# Designing a minibinder against an XVIPCD domain-containing protein

The target is an XVIPCD domain-containing protein from Xanthomonadaceae.

Target sequence, possibly a single domain of the protein: SNPGFSPKSPLQQSIESTLDKTGLDPRKEGHPDHSLYRQIRDGVSAVDATHGRNFDETSERMTASLLATAKNSGLERVDHVVLGNPPANGSGQRMFVVQGELDNPAHLRASVAISEAVNTPVEQSLAKVEQISQAQQVAQQDHAQEQTRAAMRMS

Starting minibinder sequence: GLEFADFADRSRKALKKLYFANVAAIDTYGIETGKIVLKKLKGNIKEFRRMVKDPGSSKKDIQKLHDKISKQLENLNTAVKQLIAANQ

Folding the sequences together gives this model.
């Protein structure tokens, strides 16, 4: 370990633990993924509406699955939610989340198989979101430490 | 001028081949996006050729379409690079 690194104070750890507990559900306004959740939920609702469907439990399951996939793929916002055609290989229809312009083929996108998403309980998908967020935080900390070590070697 | 249209048309054809060789079958929105963008790009190149040949065409309008085609090609090239990288 780096001998110049100071561990977090007990007060810092206590405050971070409190914030983690209050931020467990992206559906709540205080959660850091709440904005992303709302964008996806609104998009799923719009897709439901174009197909004559009311937003229901199936829609909540779709939203949570898409949130997990968006986070895993590195999307920071969702500008569009779109229904994809069934793949030629017969693997079933998918729902897509898109960051960027629809007519830019380089836009970021991610998807879930609709059959899997509608059969995955919301709580399972939200647990996956938490796991992805924790893994991303660890990766960011490792990257920052490596940049610091590289900078010290160059000096 | 017509040299740009020739470059753009050759680039469109090459990028089309690479795009569809590399987009995954489950990426159906990516497939449809590619089809739409390539159709629009083909049409824009055709219109650019027509405008360059027409002495009544506005230089400003020709430049705007040139820039639009250039951006479309840039976006397609970026997408192709991303798709090739994802397949490695």
């Amino acid at each position: 370990s780096n001998p110049g690194f100071s561990p977090k104070s007990p007060l810092q750890q206590s405050i971070e633990s409190t914030l983690d507990k209050t931020g467990l559900d992206p559906r709540k306004e205080g959660h850091p993924d709440h904005s992303l959740y709302r964008q996806i939920r609104d998009g799923v609702s719009a897709v439901d509406a174009t197909h004559g469907r009311n937003f229901d439990e199936t829609s909540e399951r779709m939203t949570a699955s898409l949130l997990a996939t968006a986070k895993n793929s590195g999307l920071e916002r969702v500008d569009h939610v779109v229904l994809g055609n069934p793949p030629a290989n017969g693997s079933g229809q998918r729902m897509f989340v898109v960051q960027g312009e629809l007519d830019n083929p380089a836009h970021l996108r991610a998807s879930v198989a609709i059959s899997e998403a509608v059969n995955t309980p919301v709580e399972q998908s939200l647990a996956k979101v938490e796991q992805i967020s924790q893994a991303q935080q660890v990766a960011q900390q490792d990257h920052a430490q490596e940049q610091t070590r590289a900078a010290m070697r160059m000096s | 001028g017509l040299e740009f249209a020739d470059f753009a048309d050759r680039s469109r054809k090459a990028l089309k081949k690479l795009y569809f060789a590399n987009v995954a079958a489950i990426d159906t929105y990516g497939i449809e996006t590619g089809k739409i963008v390539l159709k629009k790009l083909k049409g824009n190149i055709k219109e650019f050729r027509r405008m360059v040949k027409d002495p009544g065409s506005s230089k400003k309008d020709i430049q705007k379409l040139h820039d639009k085609i250039s951006k479309q090609l840039e976006n397609l090239n970026t997408a192709v690079k991303q798709l090739i990288a994802a397949n490695q």

All structures and binding outcomes described here are computed predictions, not measurements.

## I26W+E32S+T33Y

Problem: Is I26W+E32S+T33Y harmful or helpful to the starting binder?

Solution: Very harmful, according to the prediction. In the starting binder, loop residue I26 rests against the target's P87 and R94. On helix 2, E32 grazes target N85 and T33 meets target P105. The variant cannot be placed reliably on the target. Two new aromatic rings may crowd the interface, but no single substitution can be blamed.

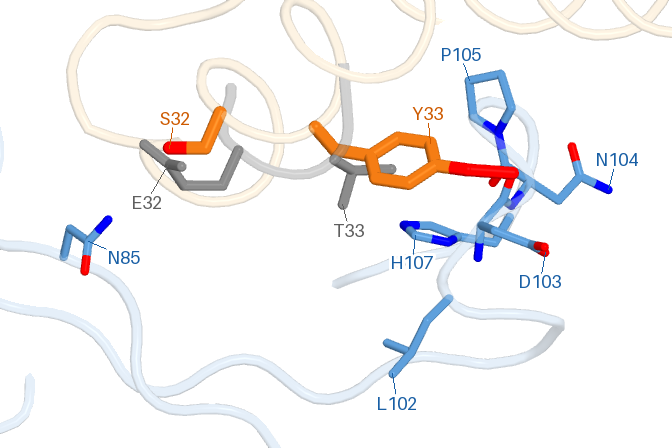
T33Y and E32S, with old side chains in gray, new ones in orange, and target residues, including N85, P105 and H107, in blue. Each close-up shows one of several predicted models, with close polar atoms joined by dashes; the text goes by what most predictions agree on, which may be fewer bonds.

## N75Q

Problem: Should I worry about what N75Q does to binding?

Solution: Yes, binding is predicted to worsen sharply. The binder's N75, on helix 3, lies against target N104. Glutamine keeps the amide and adds just one methylene, yet no dependable binding mode remains. This suggests that reach matters here.

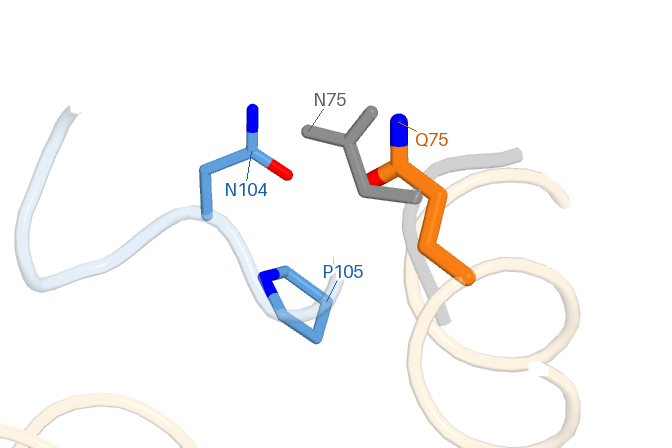
N75Q beside target N104 and P105.

## D27E

Problem: Does D27E leave binding unchanged?

Solution: No, predicted binding drops steeply. D27, in the binder's loop, lies against target R109 and forms a salt bridge with it. Glutamate preserves the negative charge, but the binder's position becomes uncertain. The pairing probably depends on aspartate's shorter side chain.

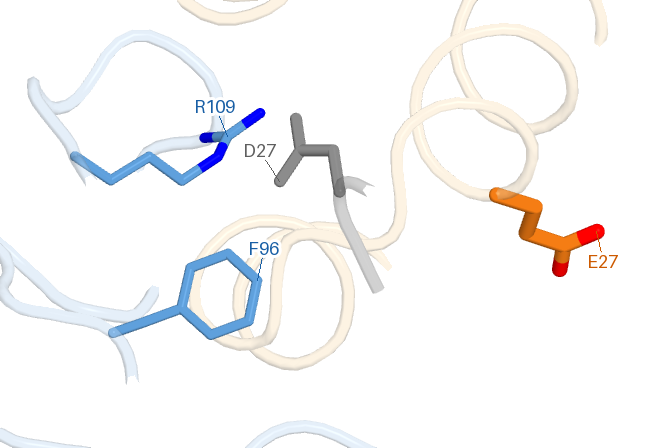
D27E overlaid on the earlier design's pose, near target F96 and R109.

## I26M

Problem: Is the I26M variant likely to gain or lose affinity?

Solution: It is expected to lose a great deal. The binder's branched I26 sits against target P87 and R94, whereas the methionine variant yields no convincing complex. Both side chains are hydrophobic, so that property alone seems insufficient here.

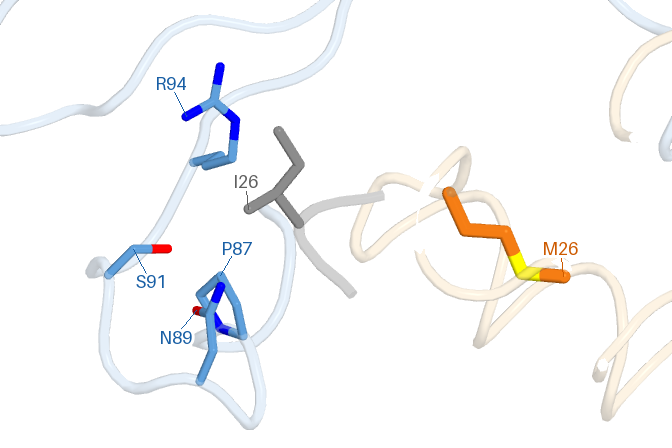
I26M overlaid on the earlier design's pose, near target P87, N89, S91 and R94.

## A25E

Problem: Does A25E help or harm?

Solution: It helps, in the prediction. The binder's small A25 only brushes the target loop at P87, A88 and N89. Glutamate reaches farther, settling against target A88 and N89 and hydrogen bonding to the N89 backbone, which plausibly explains the gain. This variant replaces the starting binder as the best design so far.

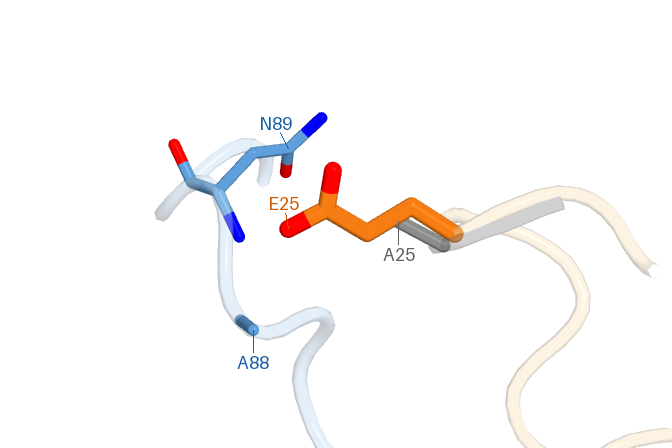
A25E beside target A88 and N89.

## L83Y

Problem: Should I be concerned about binding with L83Y?

Solution: Yes, it is predicted to be much weaker. The binder's L83, on helix 3, only skims target R109, while tyrosine hydrogen bonds to it. Elsewhere, binder N75 gains contact with target P105, and binder Q82 loses target A106. The larger ring may shift the helix, although these contacts do not readily explain so large a loss.

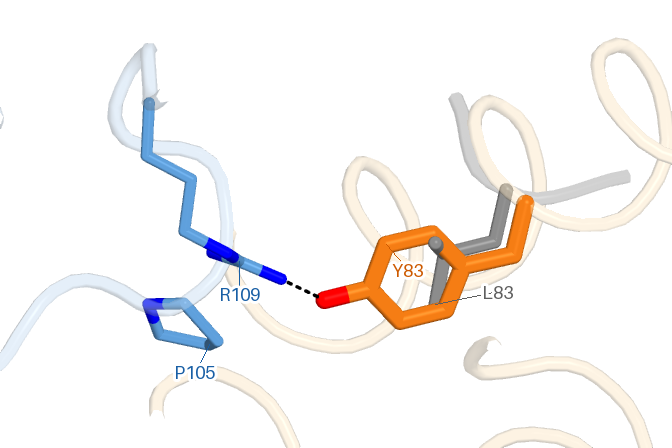
L83Y with target P105 and R109.

## T28S+T33M+L83W

Problem: Does binding stay the same with T28S+T33M+L83W?

Solution: No, modelled binding falls a long way. On the binder's helix 2, T28 hydrogen bonds to the backbone of target N85 and nestles against N85 and P87. Serine gives this up and merely grazes target F96. Binder M33 keeps threonine's contact with target P105 and adds D103, N104 and H107, while binder W83 trades a faint touch on target R109 for no lasting contact.

Binder Y29 also gains target R109, and binder K71 forms a salt bridge with target E101. However, binder E25 releases target N89, hydrogen bond included, and binder I26 loses target R94. The losses appear to outweigh the new contacts, though the substitutions cannot be judged separately.

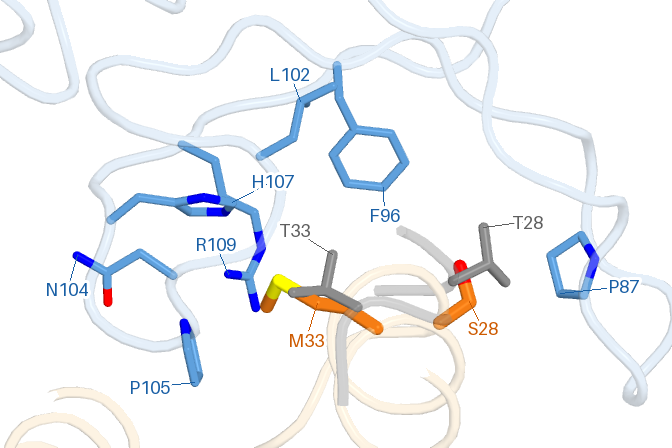
T33M and T28S among target residues including P87, F96, P105 and H107.

## A79V

Problem: Would A79V gain or lose affinity for the target?

Solution: A large loss is predicted. The binder's A79, on helix 3, fits against target P105 and A106. With valine, no trustworthy placement emerges, probably because the helix approaches this target loop too closely to admit a branched side chain.

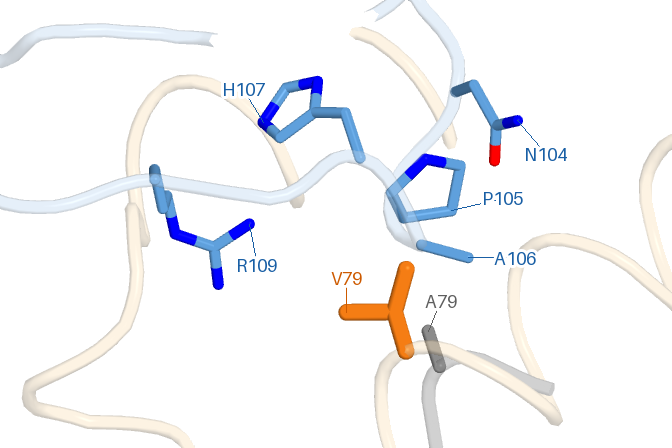
A79V overlaid on the earlier design's pose, near target residues including P105 and A106.

## L18Q+I26D+Y29H+Q82R

Problem: Is L18Q+I26D+Y29H+Q82R harmful or helpful?

Solution: Helpful, as computed. Binder position 18, on helix 1, has no persistent target contact before or after. Binder D26 keeps isoleucine's contacts with target P87 and R94, and its negative charge may suit the arginine. Binder H29, smaller than tyrosine, retains target V82, F96 and H107 but lets go of V98 and L102. Binder R82 replaces glutamine's packing against target A106 with a hydrogen bond to its backbone. Credit belongs to the group, and all four substitutions join A25E in the best design so far.

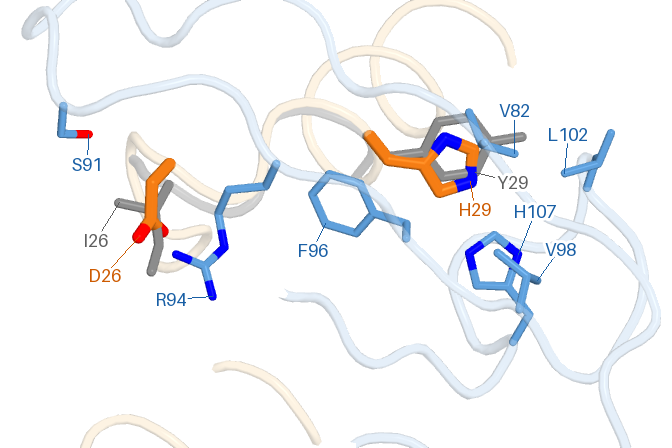
Y29H and I26D with target residues including V82, R94, F96 and H107.

## D27M+T33H+A79I+R82Y

Problem: Need I worry about D27M+T33H+A79I+R82Y?

Solution: Yes, binding is expected to suffer badly. The variant has no reliable bound arrangement. It removes the charge that pairs with target R109, replaces the arginine bonded to the backbone of target A106, and enlarges two side chains facing target P105. Any of these could contribute, and A79I echoes A79V.

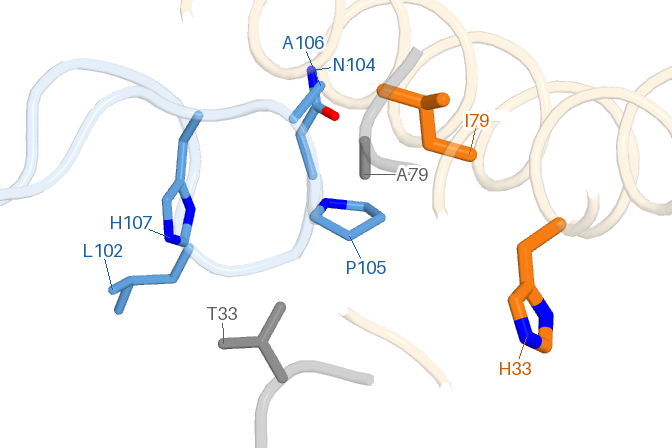
T33H and A79I overlaid on the earlier design's pose, near target residues including P105, A106 and H107.

## R82Q

Problem: Does R82Q leave binding as it is?

Solution: No, predicted binding goes up. Restoring the binder's glutamine exchanges the hydrogen bond to the backbone of target A106 for packing against that residue. Binder H29 also gains a hydrogen bond to target H107. The earlier gain therefore seems to have come despite Q82R. R82Q is carried forward.

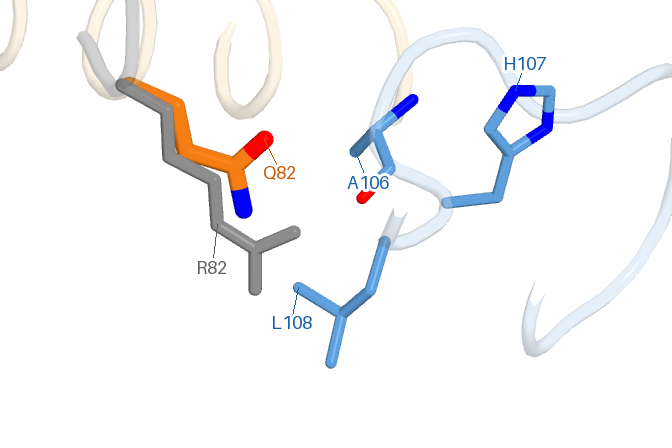
R82Q beside target A106, H107 and L108.

## E25I+E74Q+Q82M

Problem: Is E25I+E74Q+Q82M likely to raise or lower affinity?

Solution: It is predicted to raise it. Binder E25 at this stage touches target N89 and bonds to its backbone; isoleucine loses that bond but lies against both A88 and N89. On helix 3, binder M82 keeps the contact with target A106, and position 74 has no stable target partner in either form. The hydrogen bond from binder H29 to target H107 disappears. Better nonpolar packing may compensate, though the contacts do not settle the cause. All three substitutions enter the best design so far.

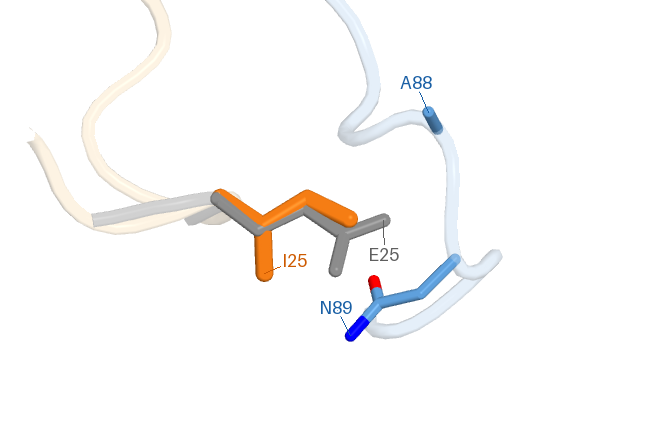
E25I beside target A88 and N89.

## I25E

Problem: Does I25E harm or help?

Solution: Neither, apparently: predicted binding is about the same. Both binder side chains lie against target A88 and N89, and glutamate's restored bond to the N89 backbone brings no clear advantage. This hints that the preceding gain owes more to E74Q, Q82M or both. The binder keeps I25.

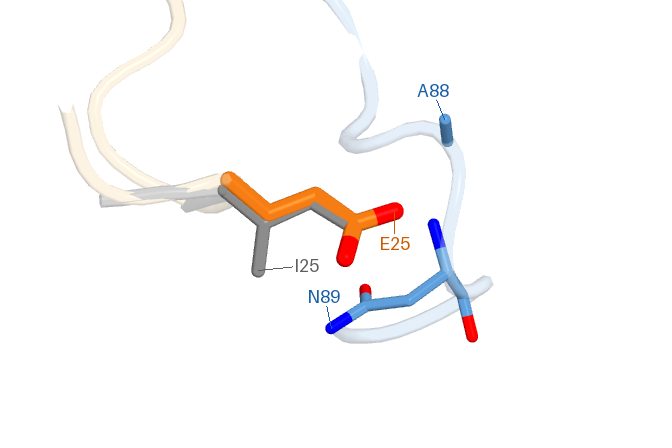
I25E beside target A88 and N89.

## L76F

Problem: Should I worry about binding after L76F?

Solution: No, the prediction leaves it roughly where it is. Leucine and phenylalanine at this site on the binder's helix 3 both meet target P105. There seems to be room for a larger hydrophobic group but no reward for it, so L76 stays.

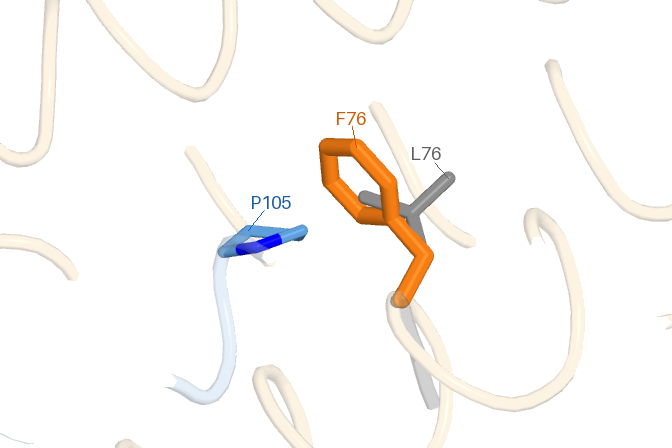
L76F beside target P105.

## D26H+T28K+N75W

Problem: Is binding unchanged by D26H+T28K+N75W?

Solution: No, computed binding is far weaker, and the variant's placement is unresolved. The binder loses its acid beside target P87 and R94, the threonine bonded to the backbone of target N85, and the small amide against target N104. Tryptophan may overfill a site that already disfavors glutamine, but its effect is not isolated.

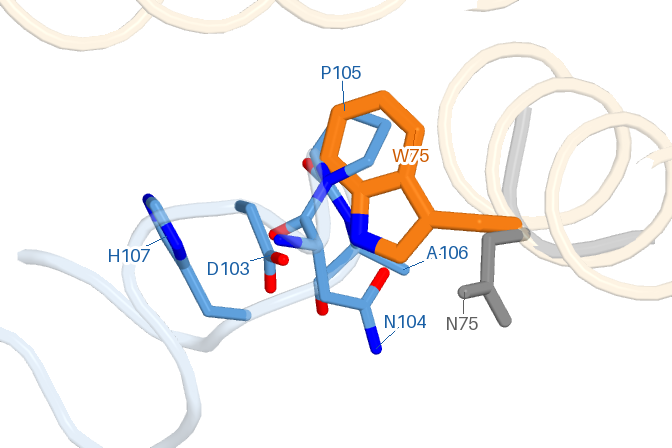
N75W overlaid on the earlier design's pose, near target D103 through H107.

## I25S+T28V+N75H+A79I

Problem: Should I25S+T28V+N75H+A79I gain or lose affinity?

Solution: It is expected to lose heavily, and no credible complex is available to inspect. Serine offers less surface to target A88 and N89, and valine resembles threonine but lacks a hydroxyl to offer target N85. Histidine and isoleucine add bulk facing target N104 through A106. Each is a possible cause.

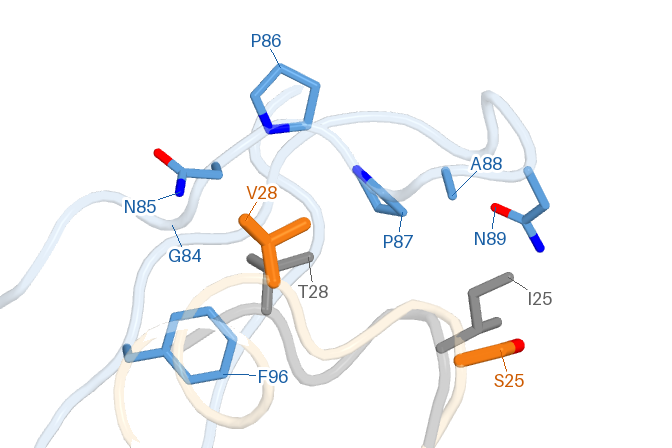
T28V and I25S overlaid on the earlier design's pose, near target G84 through N89 and F96.

## Y19L+D27F+H29N

Problem: Is Y19L+D27F+H29N helpful or harmful?

Solution: Severely harmful, by prediction. In the best design so far, Y19 on helix 1 touches target P105, D27 pairs with target R109, and H29 rests against target V82, F96 and H107. The variant has no well-defined position on the target. Losing two rings and a salt bridge could explain this, though their shares are unknown.

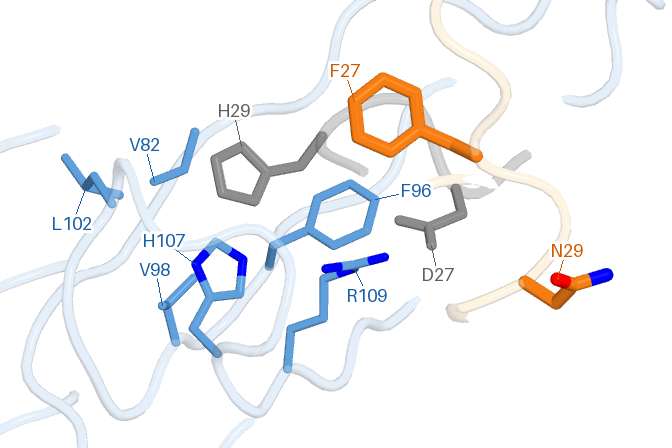
H29N and D27F overlaid on the earlier design's pose, near target residues including V82, F96, H107 and R109.

## D26E

Problem: Should D26E concern me?

Solution: No, predicted binding is about level. The binder's D26 contacts target P87 and R94, while glutamate keeps only R94. An acid near that arginine may make the proline contact dispensable. D26 is retained.

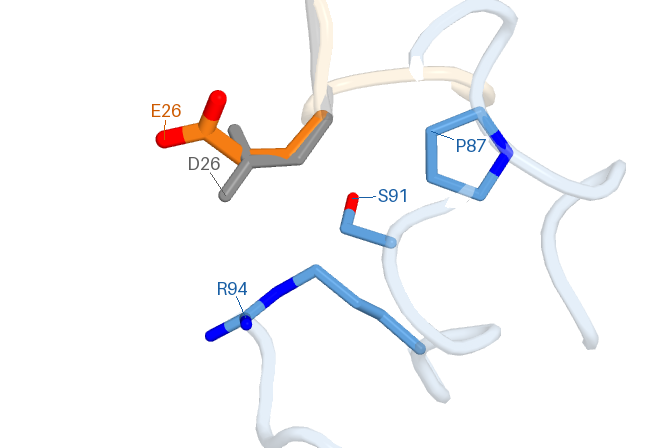
D26E with target P87, S91 and R94.

## The final design and what the target favors

The best design overall carries L18Q+A25I+I26D+Y29H+E74Q+Q82M. It is predicted to bind far better than the starting binder, and its interface is modelled with confidence.

Final sequence: GLEFADFADRSRKALKKQYFANVAIDDTHGIETGKIVLKKLKGNIKEFRRMVKDPGSSKKDIQKLHDKISKQLQNLNTAVKMLIAANQ

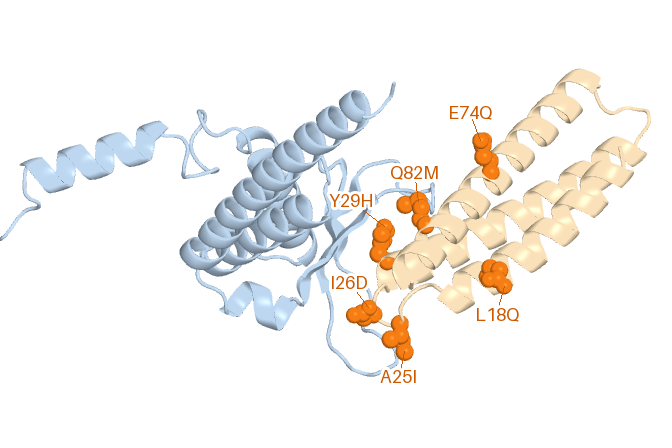
The final complex, with the target in pale blue, the binder in pale orange, and side chains that differ from the start as orange spheres.

In the binder's loop, the predictions favor a side chain at position 25 that reaches target A88 and N89, with isoleucine and glutamate serving similarly. Position 26 accepts either acid beside target R94, whereas position 27 favors aspartate specifically for the salt bridge to target R109. On helix 2, T28 supplies a hydrogen bond to the backbone of target N85, and a ring at position 29 covers target V82, F96 and H107, although neither position is tested alone.

Binder Y19, T33, V37, L76 and A79 surround target P105 with largely nonpolar surface, and position 76 also accepts phenylalanine. Beside them, the binder's short N75 meets target N104, while its T78 and M82 meet target A106. Glutamine also serves at binder position 82, and is preferred to arginine.

The predictions argue against lengthening binder D27 or N75, enlarging A79, or introducing I26M or L83Y. Replacing T28 or enlarging T33 also looks risky, though that evidence comes only from combined substitutions. Overall, they favor side chains of closely fitting size, and an extra hydrogen bond does not guarantee stronger predicted binding.